The target is the protein with UniProt accession Q12XB4.

Target sequence: MLDFVGLGLFDEKDISLKGLEKIHNADKVYVEFYTSILMGTDLEKMEMLYKKKITVLSREDVEQHAEDWLVDAKDSNVVFLTGGDTMVSTTHVDLRLRAADMGIKTTLIHGASIASAICGLSGLQNYRFGKSVTIPHPYVSNRGVRVVSQTPYDTIKNNIEAGLHTAVFLDIDKDKGYMTVNQAMEILLEVEGKLGEGVMVDRLAVGIARAGSPSPVVKADYIEALRDYYLGGPLHIVVIPAELHFVEAEALVKLAGAPEGILENID

Starting nanobody (VHH), numbered sequentially along the chain: EVQLVESGGGVVQPGGSLRLSCAASGFTVSDYYLYWYRQAAGIERELIASIYHYGTTYYVDSVKGRFTISRDNSENTMYLQMNSLRAEDTGLYYCARVKYTYDSSGYRRYHFDHWGQGTLVTVSS

The two are predicted to dock like this:
């Protein structure tokens, strides 16, 4: 049997009681850290609290060599741990399909997802979110040209035109590190400067840091001002609101410190 | 030791072009916000262009479309390409490295921590 267990948002304590029960009854426990990272913990703390040895799998182990460890689930209890919720923003449905082809039963033990947490932290309604996007770190191509992805700008534009908010995930790279809200705002303004379509002009953004921690930061301001706001340490995420309902605007002002003037533009 | 050395200034006719260089030593140009300032005689220094550590650029309205800031990380050098030069562009051009602190409200306050000695640009007929 293969149990997928979500680890939640921040640290080793975010696991559900059901998830912890699955770990205790497991013959083998695997984790992957390449789709998400729990900033408030590490493998040692997880093993100490869960009282179980945990084997870390690489992207290659999961995506290219899954049969090497999935086979254990034919005759034993195997747990596969993922940050957040098991299937959200991952390709791990492929593992469930592969397991089914091998005759292995799978279950999902849910954890808290950043996709739902941003709604609670900001006060924005979950049904008013459109397609999400990730801002990648800019890079220099083989031809020496600086490459800045336009896709986040276009996704935000399309969502705004449809009256939908955008959840904007920020890139994580071994060499470039954890992208901050400040860097994300700089990138969006750079693309605005190239395109000149006005999407980022006088545009409200919400910066969120350390969701699920004891001290999360939620700050809303116009993009140019938010570029200069200190949110502290990782992980950061951005939300770009579209047209706000009155309750959403009130939540941003009262809970995220948005400029009070945004209340003047509601319906 | 952190140093910034400007070069490329000179005398040019209106409508002409110049390319200024700011060679950096003691730090990596891509890790910092870098600014170009100019100072005309009897006037305070004015910001004209900046490039942030992530490569994002900013220009004041009076030079937008005529000046281009860039950098070459392999040479650790920032550049200012100045086209369609006008008499009012005459002045001493400085590059500066910027760092920031946070104010009590949580917002950045920018500070210049190193300046170059400047390079003179004269636009005259």
């Amino acid at each position: 049997m293969l149990d997928f267990v979500g680890l939640g948002l921040f640290d080793e304590k975010d696991i559900s009681l059901k998830g912890l029960e699955k770990i205790h009854n497991a013959d083998k426990v695997y984790v992957e850290f390449y789709t998400s990272i729990l900033m408030g913990t590490d493998l040692e703390k997880m093993e100490m609290l869960y009282k179980k040895k945990i084997t870390v799998l690489s992207r290659e182990d999961v995506e290219q060599h899954a049969e090497d460890w999935l086979v254990d689930a034919k005759d034993s209890n195997v747990v596969f741990l993922t940050g957040g919720d098991t299937m959200v923003s991952t390709t791990h449905v492929d593992l469930r399909l592969r397991a089914a082809d091998m005759g292995i039963k799978t279950t999902l033990i849910h954890g808290a997802s950043i996709a739902s947490a941003i709604c609670g932290l900001s006060g924005l309604q979950n049904y008013r979110f459109g397609k999400s996007v990730t801002i990648p770190h800019p890079y220099v191509s083989n031809r020496g040209v600086r490459v800045v992805s336009q896709t986040p700008y276009d996704t935000i534009k399309n969502n705004i035109e449809a009256g939908l908010h955008t959840a904007v995930f920020l890139d994580i790279d071994k060499d470039k590190g954890y992208m901050t809200v400040n860097q994300a705002m700089e990138i969006l303004l750079e693309v605005e400067g190239k395109l000149g379509e006005g999407v980022m002009v006088d545009r409200l953004a919400v910066g969120i840091a350390r969701a699920g921690s004891p001290s999360p930061v939620v700050k809303a301001d116009y993009i140019e001002a938010l570029r200069d706001y200190y949110l502290g340490g990782p992980l950061h995420i951005v939300v770009i609101p579209a047209e706000l309902h009155f309750v959403e605007a009130e939540a941003l002002v009262k809970l995220a410190g948005a400029p009070e003037g945004i209340l003047e533009n509601i319906d | 030791e952190v140093q910034l050395v400007e070069s490329g200034g000179g005398v040019v006719q209106p409508g002409g072009s110049l390319r200024l260089s700011c060679a950096a030593s003691g730090f990596t140009v891509s890790d910092y916000y870098l600014y170009w300032y100019r100072q005309a005689a009897g006037i305070e220094r004015e910001l004209i262009a900046s490039i942030y550590h992530y490569g994002t650029t900013y220009y004041v309205d009076s030079v937008k479309g005529r000046f281009t800031i860039s950098r070459d990380n392999s040479e650790n050098t920032m550049y200012l390409q100045m086209n369609s030069l006008r008499a009012e562009d005459t002045g001493l051009y400085y590059c500066a490295r910027v760092k920031y602190t946070y104010d009590s409200s949580g917002y950045r306050r920018y500070h210049f921590d190193h300046w170059g000695q400047g390079t003179l640009v004269t636009v005259s007929s």

Every structure described here, and every gain, loss or lack of effect, was estimated by computation rather than measured.

The first trial changed Y to N at position 107, in the binder's CDR3. The result was as poor a predicted binder as the starting design, which remained the running best. Neither version could be placed reliably on the target, so there were no contacts to compare.

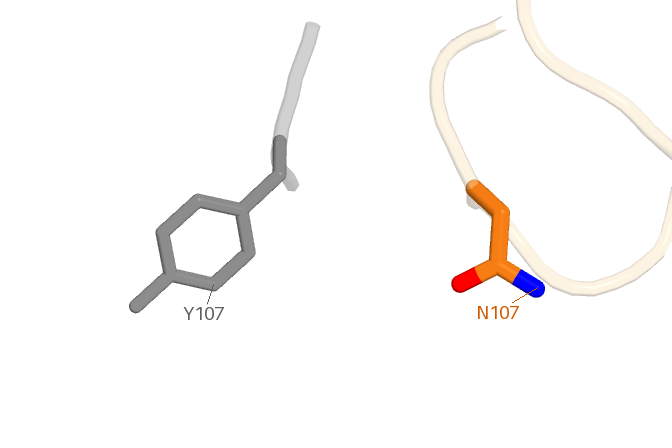
The change from Y to N at position 107, with the old binder laid onto the new pose, the old side chain in gray and the new in orange; target residues, blue in close-ups, are too distant to appear. Here and below, any dashes link polar atoms that lie close in one sampled model; only those that persist from model to model count as bonds in the text.

The second trial combined S to Y at position 50 and H to S at position 53, both in CDR2, with Y to W at position 102 in CDR3. Predicted binding stayed equally poor, and the changes were dropped. The old residues had no dependable placement and the contacts of the new ones were unknown, leaving no structural explanation.

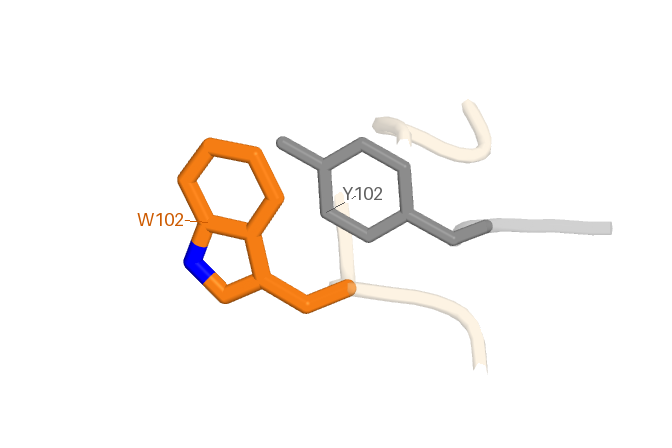
The change from Y to W at position 102, with the old binder laid onto the new pose and no target residue near enough to draw.

The third trial paired H to S at position 53 with T to I at position 56, both in CDR2. This made neither a better nor a poorer predicted binder. The nanobody still had no convincing position on the target, and the starting design stayed the running best.

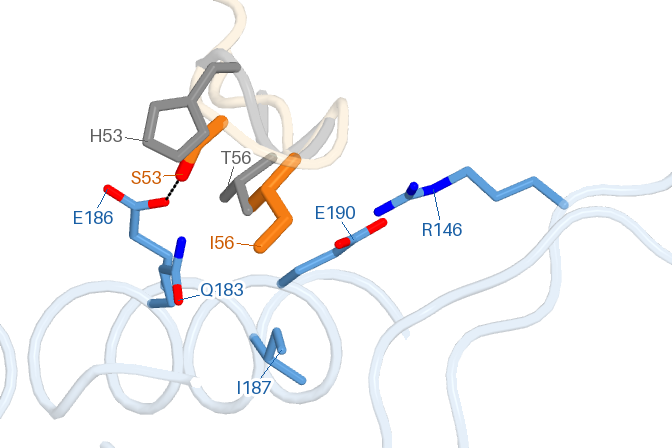
The changes from T to I at position 56 and H to S at position 53, with target residues R146, Q183, E186, I187 and E190.

The fourth trial changed H to S at position 53 alone. It gave a better predicted binder, which became the running best. The nanobody now settled onto the target, although its S53 made no consistent contact there. Removing the bulkier histidine may have let the neighboring CDR2 residues approach the surface. The same change had brought no gain in the previous two trials, so its companions apparently masked the benefit. In the third trial the only companion was isoleucine at position 56, which suggested that the binder's threonine was worth keeping there.

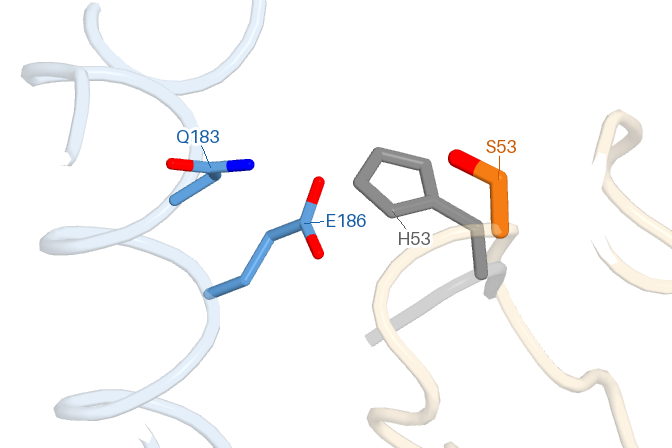
The change from H to S at position 53, with target residues Q183 and E186.

In the fifth trial, S to Y at position 50 came with T to I at position 57. A better predicted binder resulted, and both CDR2 changes were carried forward. The binder's S50 had made no lasting contact, whereas the longer Y50 just reached target R227. Position 57 only grazed target E190, before and after, and binder Y33 lost a hydrogen bond to target E186. These contacts did not readily explain the gain, and neither change could be credited separately.

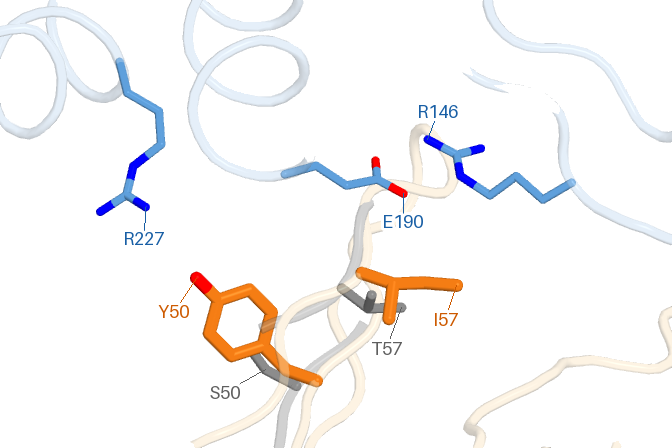
The changes from T to I at position 57 and S to Y at position 50, with target residues R146, E190 and R227.

The sixth trial changed F to L at position 27 in CDR1, together with I to Y at position 57 and Y to F at position 58 in CDR2. This design was a far better predicted binder and took over as the running best. Where binder I57 had merely brushed target E190, Y57 lay against target R146, E190 and K194 and formed a hydrogen bond to K194. Binder Y58 had made no steady contact, but F58 rested on target E186, L189 and E190. Elsewhere, binder Y52 gained packing against target R227, and binder T56 against target I187. Position 27 stayed out of the interface.

The target's helix here was rich in charged residues, but glutamate and lysine also have carbon stretches on which a ring can lie, and its I187 and L189 added nonpolar surface. A closer fit of CDR2 along this helix was therefore a plausible source of the gain, although the trial isolated none of the three changes.

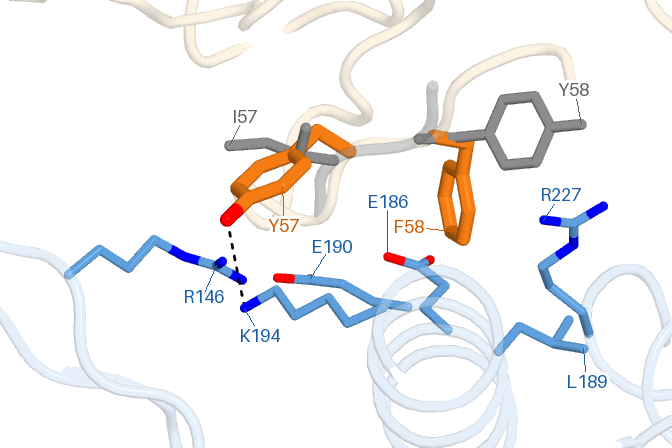
The changes from I to Y at position 57 and Y to F at position 58, with target residues R146, E186, L189, E190, K194 and R227.

The seventh trial made three changes: L to F at position 27, T to S at position 56 and Y to H at position 57. The variant was a comparable predicted binder and was not kept. Binder S56 retained threonine's hydrogen bond and packing with target E186 but, lacking the methyl group, no longer lay against I187 or E190. Binder H57 traded tyrosine's contacts for a hydrogen bond to target E190, and position 27 again had no partner. Binder K64 gained contact with target G193, while binder G55 lost a backbone hydrogen bond to target R146 and binder R108 lost contact with target N182. The gains may have roughly offset the losses.

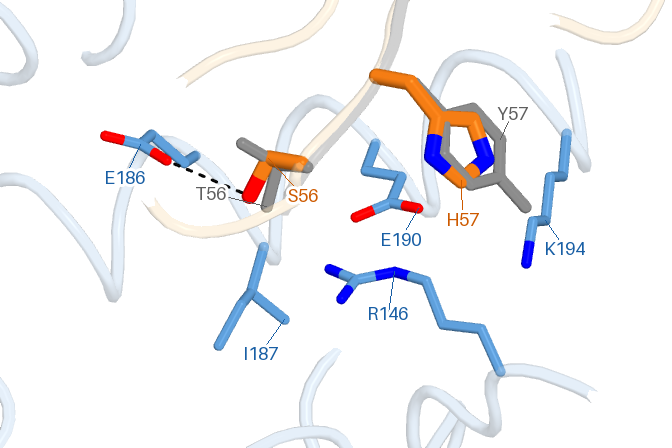
The changes from T to S at position 56 and Y to H at position 57, with target residues R146, E186, I187, E190 and K194.

The eighth trial changed T to Q at position 56, Y to K at position 57, F to R at position 58 and R to H at position 108. It produced a far poorer predicted binder, and the running best stood. Binder positions 56 to 58 had covered the target helix from E186 to K194. In CDR3, R108 had touched target N182 and D228, with a hydrogen bond between its backbone and that of D228. After the changes, no reliable binding arrangement remained. Lysine and arginine might seem natural partners for the target's glutamates, but long, flexible side chains probably could not replace the fit of a threonine and two rings. The loss could not be assigned to any one change.

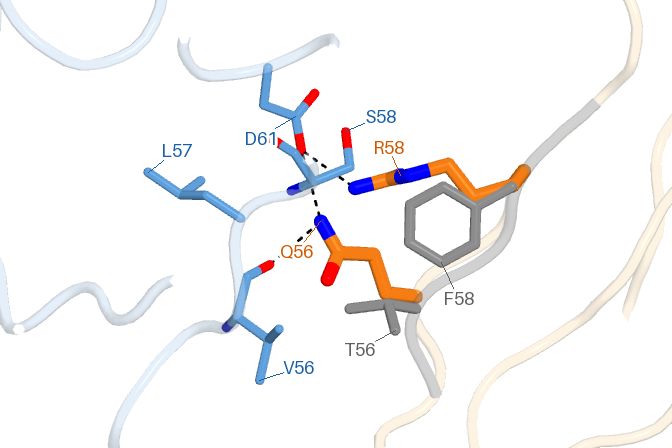
The changes from T to Q at position 56 and F to R at position 58, with the old binder laid onto the new pose and the target's own V56, L57, S58 and D61 drawn.

The ninth trial combined L to F at position 27, V to I at position 29, S to T at position 53 and V to T at position 98. Together they made a better predicted binder, and all four entered the running best. None of these positions, spread across the three CDRs, held a steady target contact before or after, and binder R108 lost its packing against target N182. The contacts thus did not account for the improvement, though an indirect effect on loop shape was possible.

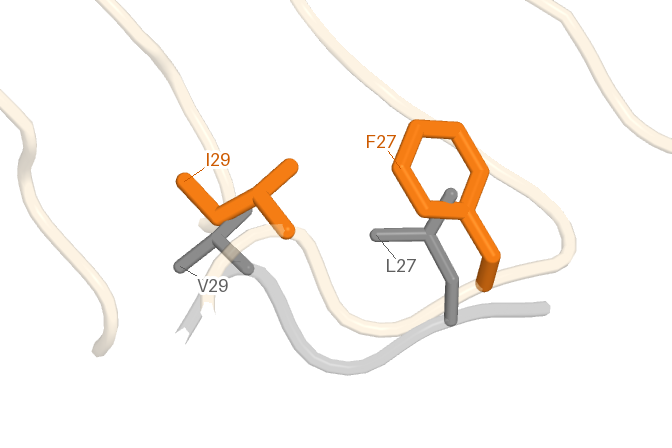
The changes from L to F at position 27 and V to I at position 29, with no target residue close enough to show.

The tenth trial changed T to S at position 53. Predicted binding was essentially unchanged, so threonine stayed. Neither residue engaged the target directly. Elsewhere, binder K64 gained packing and a hydrogen bond with target G193, and binder R108 formed a salt bridge with target D228. In exchange, binder G55 lost its bond to target R146, and binder Y57 its packing against target K194. This reversal suggested that T53 had not been essential to the preceding gain.

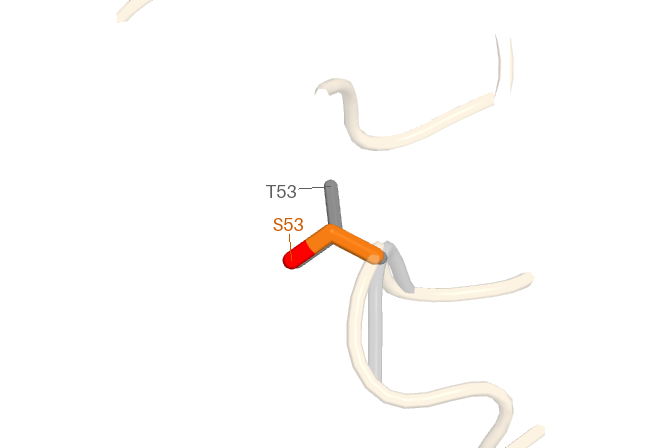
The change from T to S at position 53, with no target residue within drawing distance.

The eleventh trial changed G to W at position 55 in CDR2. The outcome was a far poorer predicted binder, and glycine was retained. The backbone of binder G55 had formed a hydrogen bond to target R146, whereas the tryptophan variant could not be positioned with confidence. Other trials had lost that bond at no evident cost, so the likelier cause was that the large ring did not fit, or that the loop needed a backbone shape that glycine adopts easily.

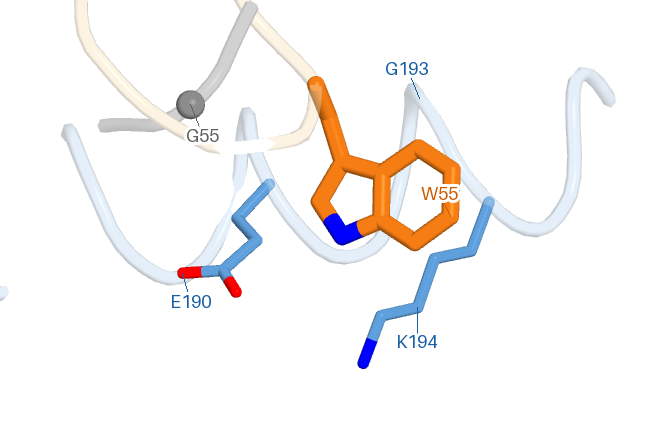
The change from G to W at position 55, with the old binder laid onto the new pose and target residues E190, G193 and K194.

The twelfth trial changed K to R at position 99 and R to K at position 109, both in CDR3. As a predicted binder, this variant was level with the running best and did not replace it. Both changes preserved positive charge at positions with no stable target contact. The salt bridge from binder R108 to target D228 appeared again, without a clear benefit.

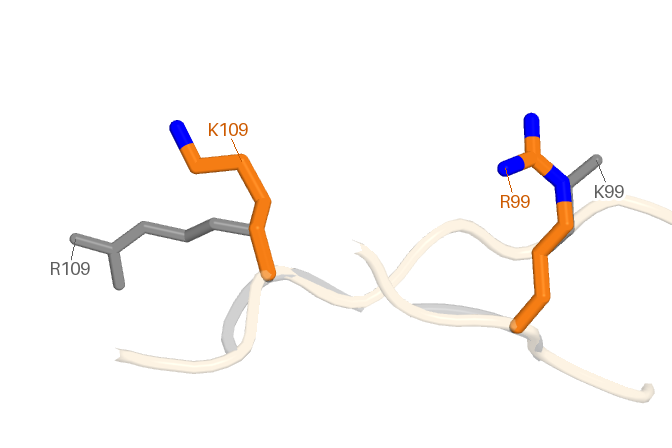
The changes from K to R at position 99 and R to K at position 109, with no target residue near enough to appear.

The thirteenth trial changed Y to H at position 57 alone. It yielded a similar predicted binder, leaving the running best in place. Binder Y57 had rested against target E190 and K194, while H57 formed hydrogen bonds to E190 through both backbone and side chain. Binder K64 gained contact with target G193, and binder R108 gained contact with target N182 and the salt bridge to D228. Binder G55 lost its bond to target R146. Polar contacts from a smaller ring seemed about as useful here as packing by a larger one.

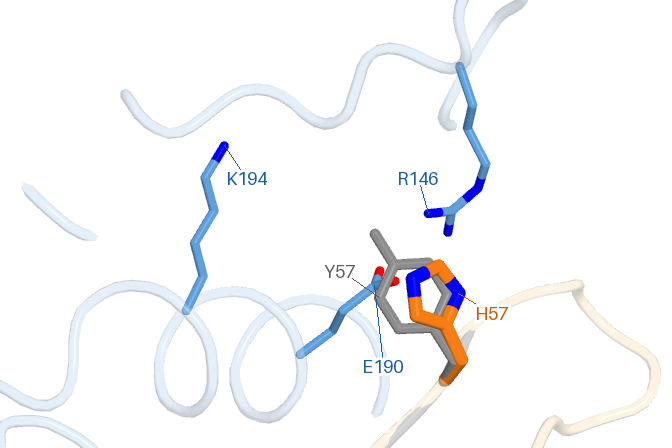
The change from Y to H at position 57, with target residues R146, E190 and K194.

The fourteenth trial joined Y to H at position 57 with K to R at position 99. The pair gave a slightly better predicted binder, which became the running best. Binder H57 again replaced tyrosine's packing with hydrogen bonds to target E190, while position 99 remained without a steady contact. Binder R108 gained its salt bridge to target D228, and binder G55 lost its bond to target R146. All these shifts had also occurred with histidine alone, so they did not explain the small advantage.

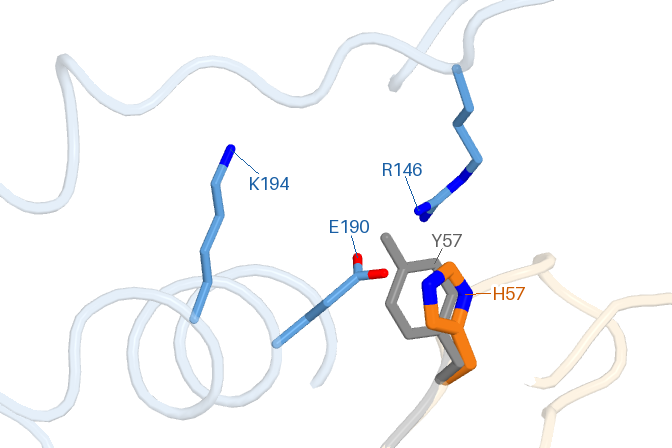
The change from Y to H at position 57, shown beside target residues R146, E190 and K194.

The fifteenth trial changed F to N at position 58. The design was about as good a predicted binder as the running best, and phenylalanine stayed. Binder F58 had lain across target E186, L189 and E190, whereas the amide of N58 formed a hydrogen bond to the backbone of L189. Binder H57 gained packing against target R146 but lost a hydrogen bond to E190, and binder T56 also lost contact with that glutamate. An aromatic ring was apparently not required at position 58 in this setting.

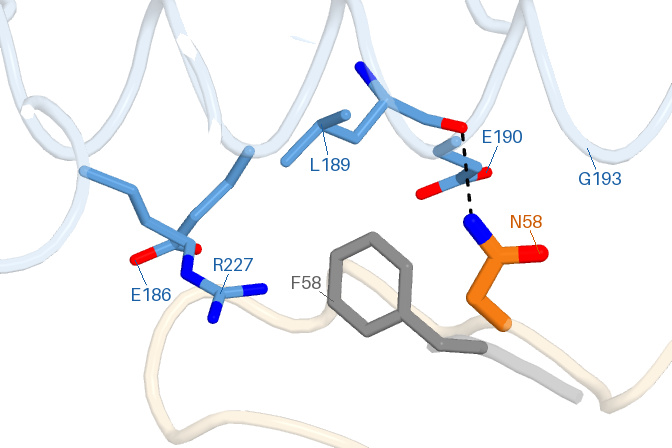
The change from F to N at position 58, with target residues E186, L189, E190, G193 and R227.

The best design overall came from the fourteenth trial and was a far better predicted binder than the start, with a confidently modelled interface. It carried V to I at position 29, S to Y at position 50, H to T at position 53, T to H at position 57, Y to F at position 58, V to T at position 98 and K to R at position 99.

Final sequence: EVQLVESGGGVVQPGGSLRLSCAASGFTISDYYLYWYRQAAGIERELIAYIYTYGTHFYVDSVKGRFTISRDNSENTMYLQMNSLRAEDTGLYYCARTRYTYDSSGYRRYHFDHWGQGTLVTVSS

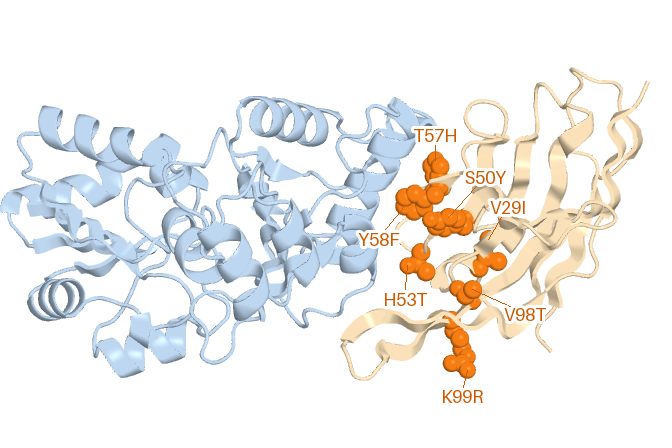
The whole final complex, with the target in pale blue, the binder in pale orange and the side chains that differ from the start as orange spheres.

Against this target, the predictions favored a CDR2 that combined rings and hydrogen-bonding groups along the helix bearing E186 and E190. Binder Y52 lay against target E186 and R227, while binder Y54 formed a hydrogen bond to target H137 and nestled among P138, Q183, E186 and I187. Binder position 56 suited a small hydroxyl side chain, threonine or serine, bonded to target E186. Position 57 suited tyrosine or histidine beside target E190, and position 58 accepted either phenylalanine for packing or asparagine for a hydrogen bond to the target's backbone.

The favored design also kept a second patch of original CDR3 residues, mostly tyrosines offering both a ring and a hydroxyl, whose individual importance was less well tested. Binder Y102 rested on target Y230, binder Y107 formed hydrogen bonds to target K219 and D221, and binder Y110 bonded to target D228. The backbones of binder G106 and R108 paired with those of target Y230 and D228, respectively, and the arginine added a salt bridge.

Finally, the predictions favored glycine at binder position 55 and serine or threonine over histidine at position 53. They argued against tryptophan at position 55, isoleucine at position 56, and replacing positions 56 to 58 wholesale with long polar or positively charged side chains while also changing R108.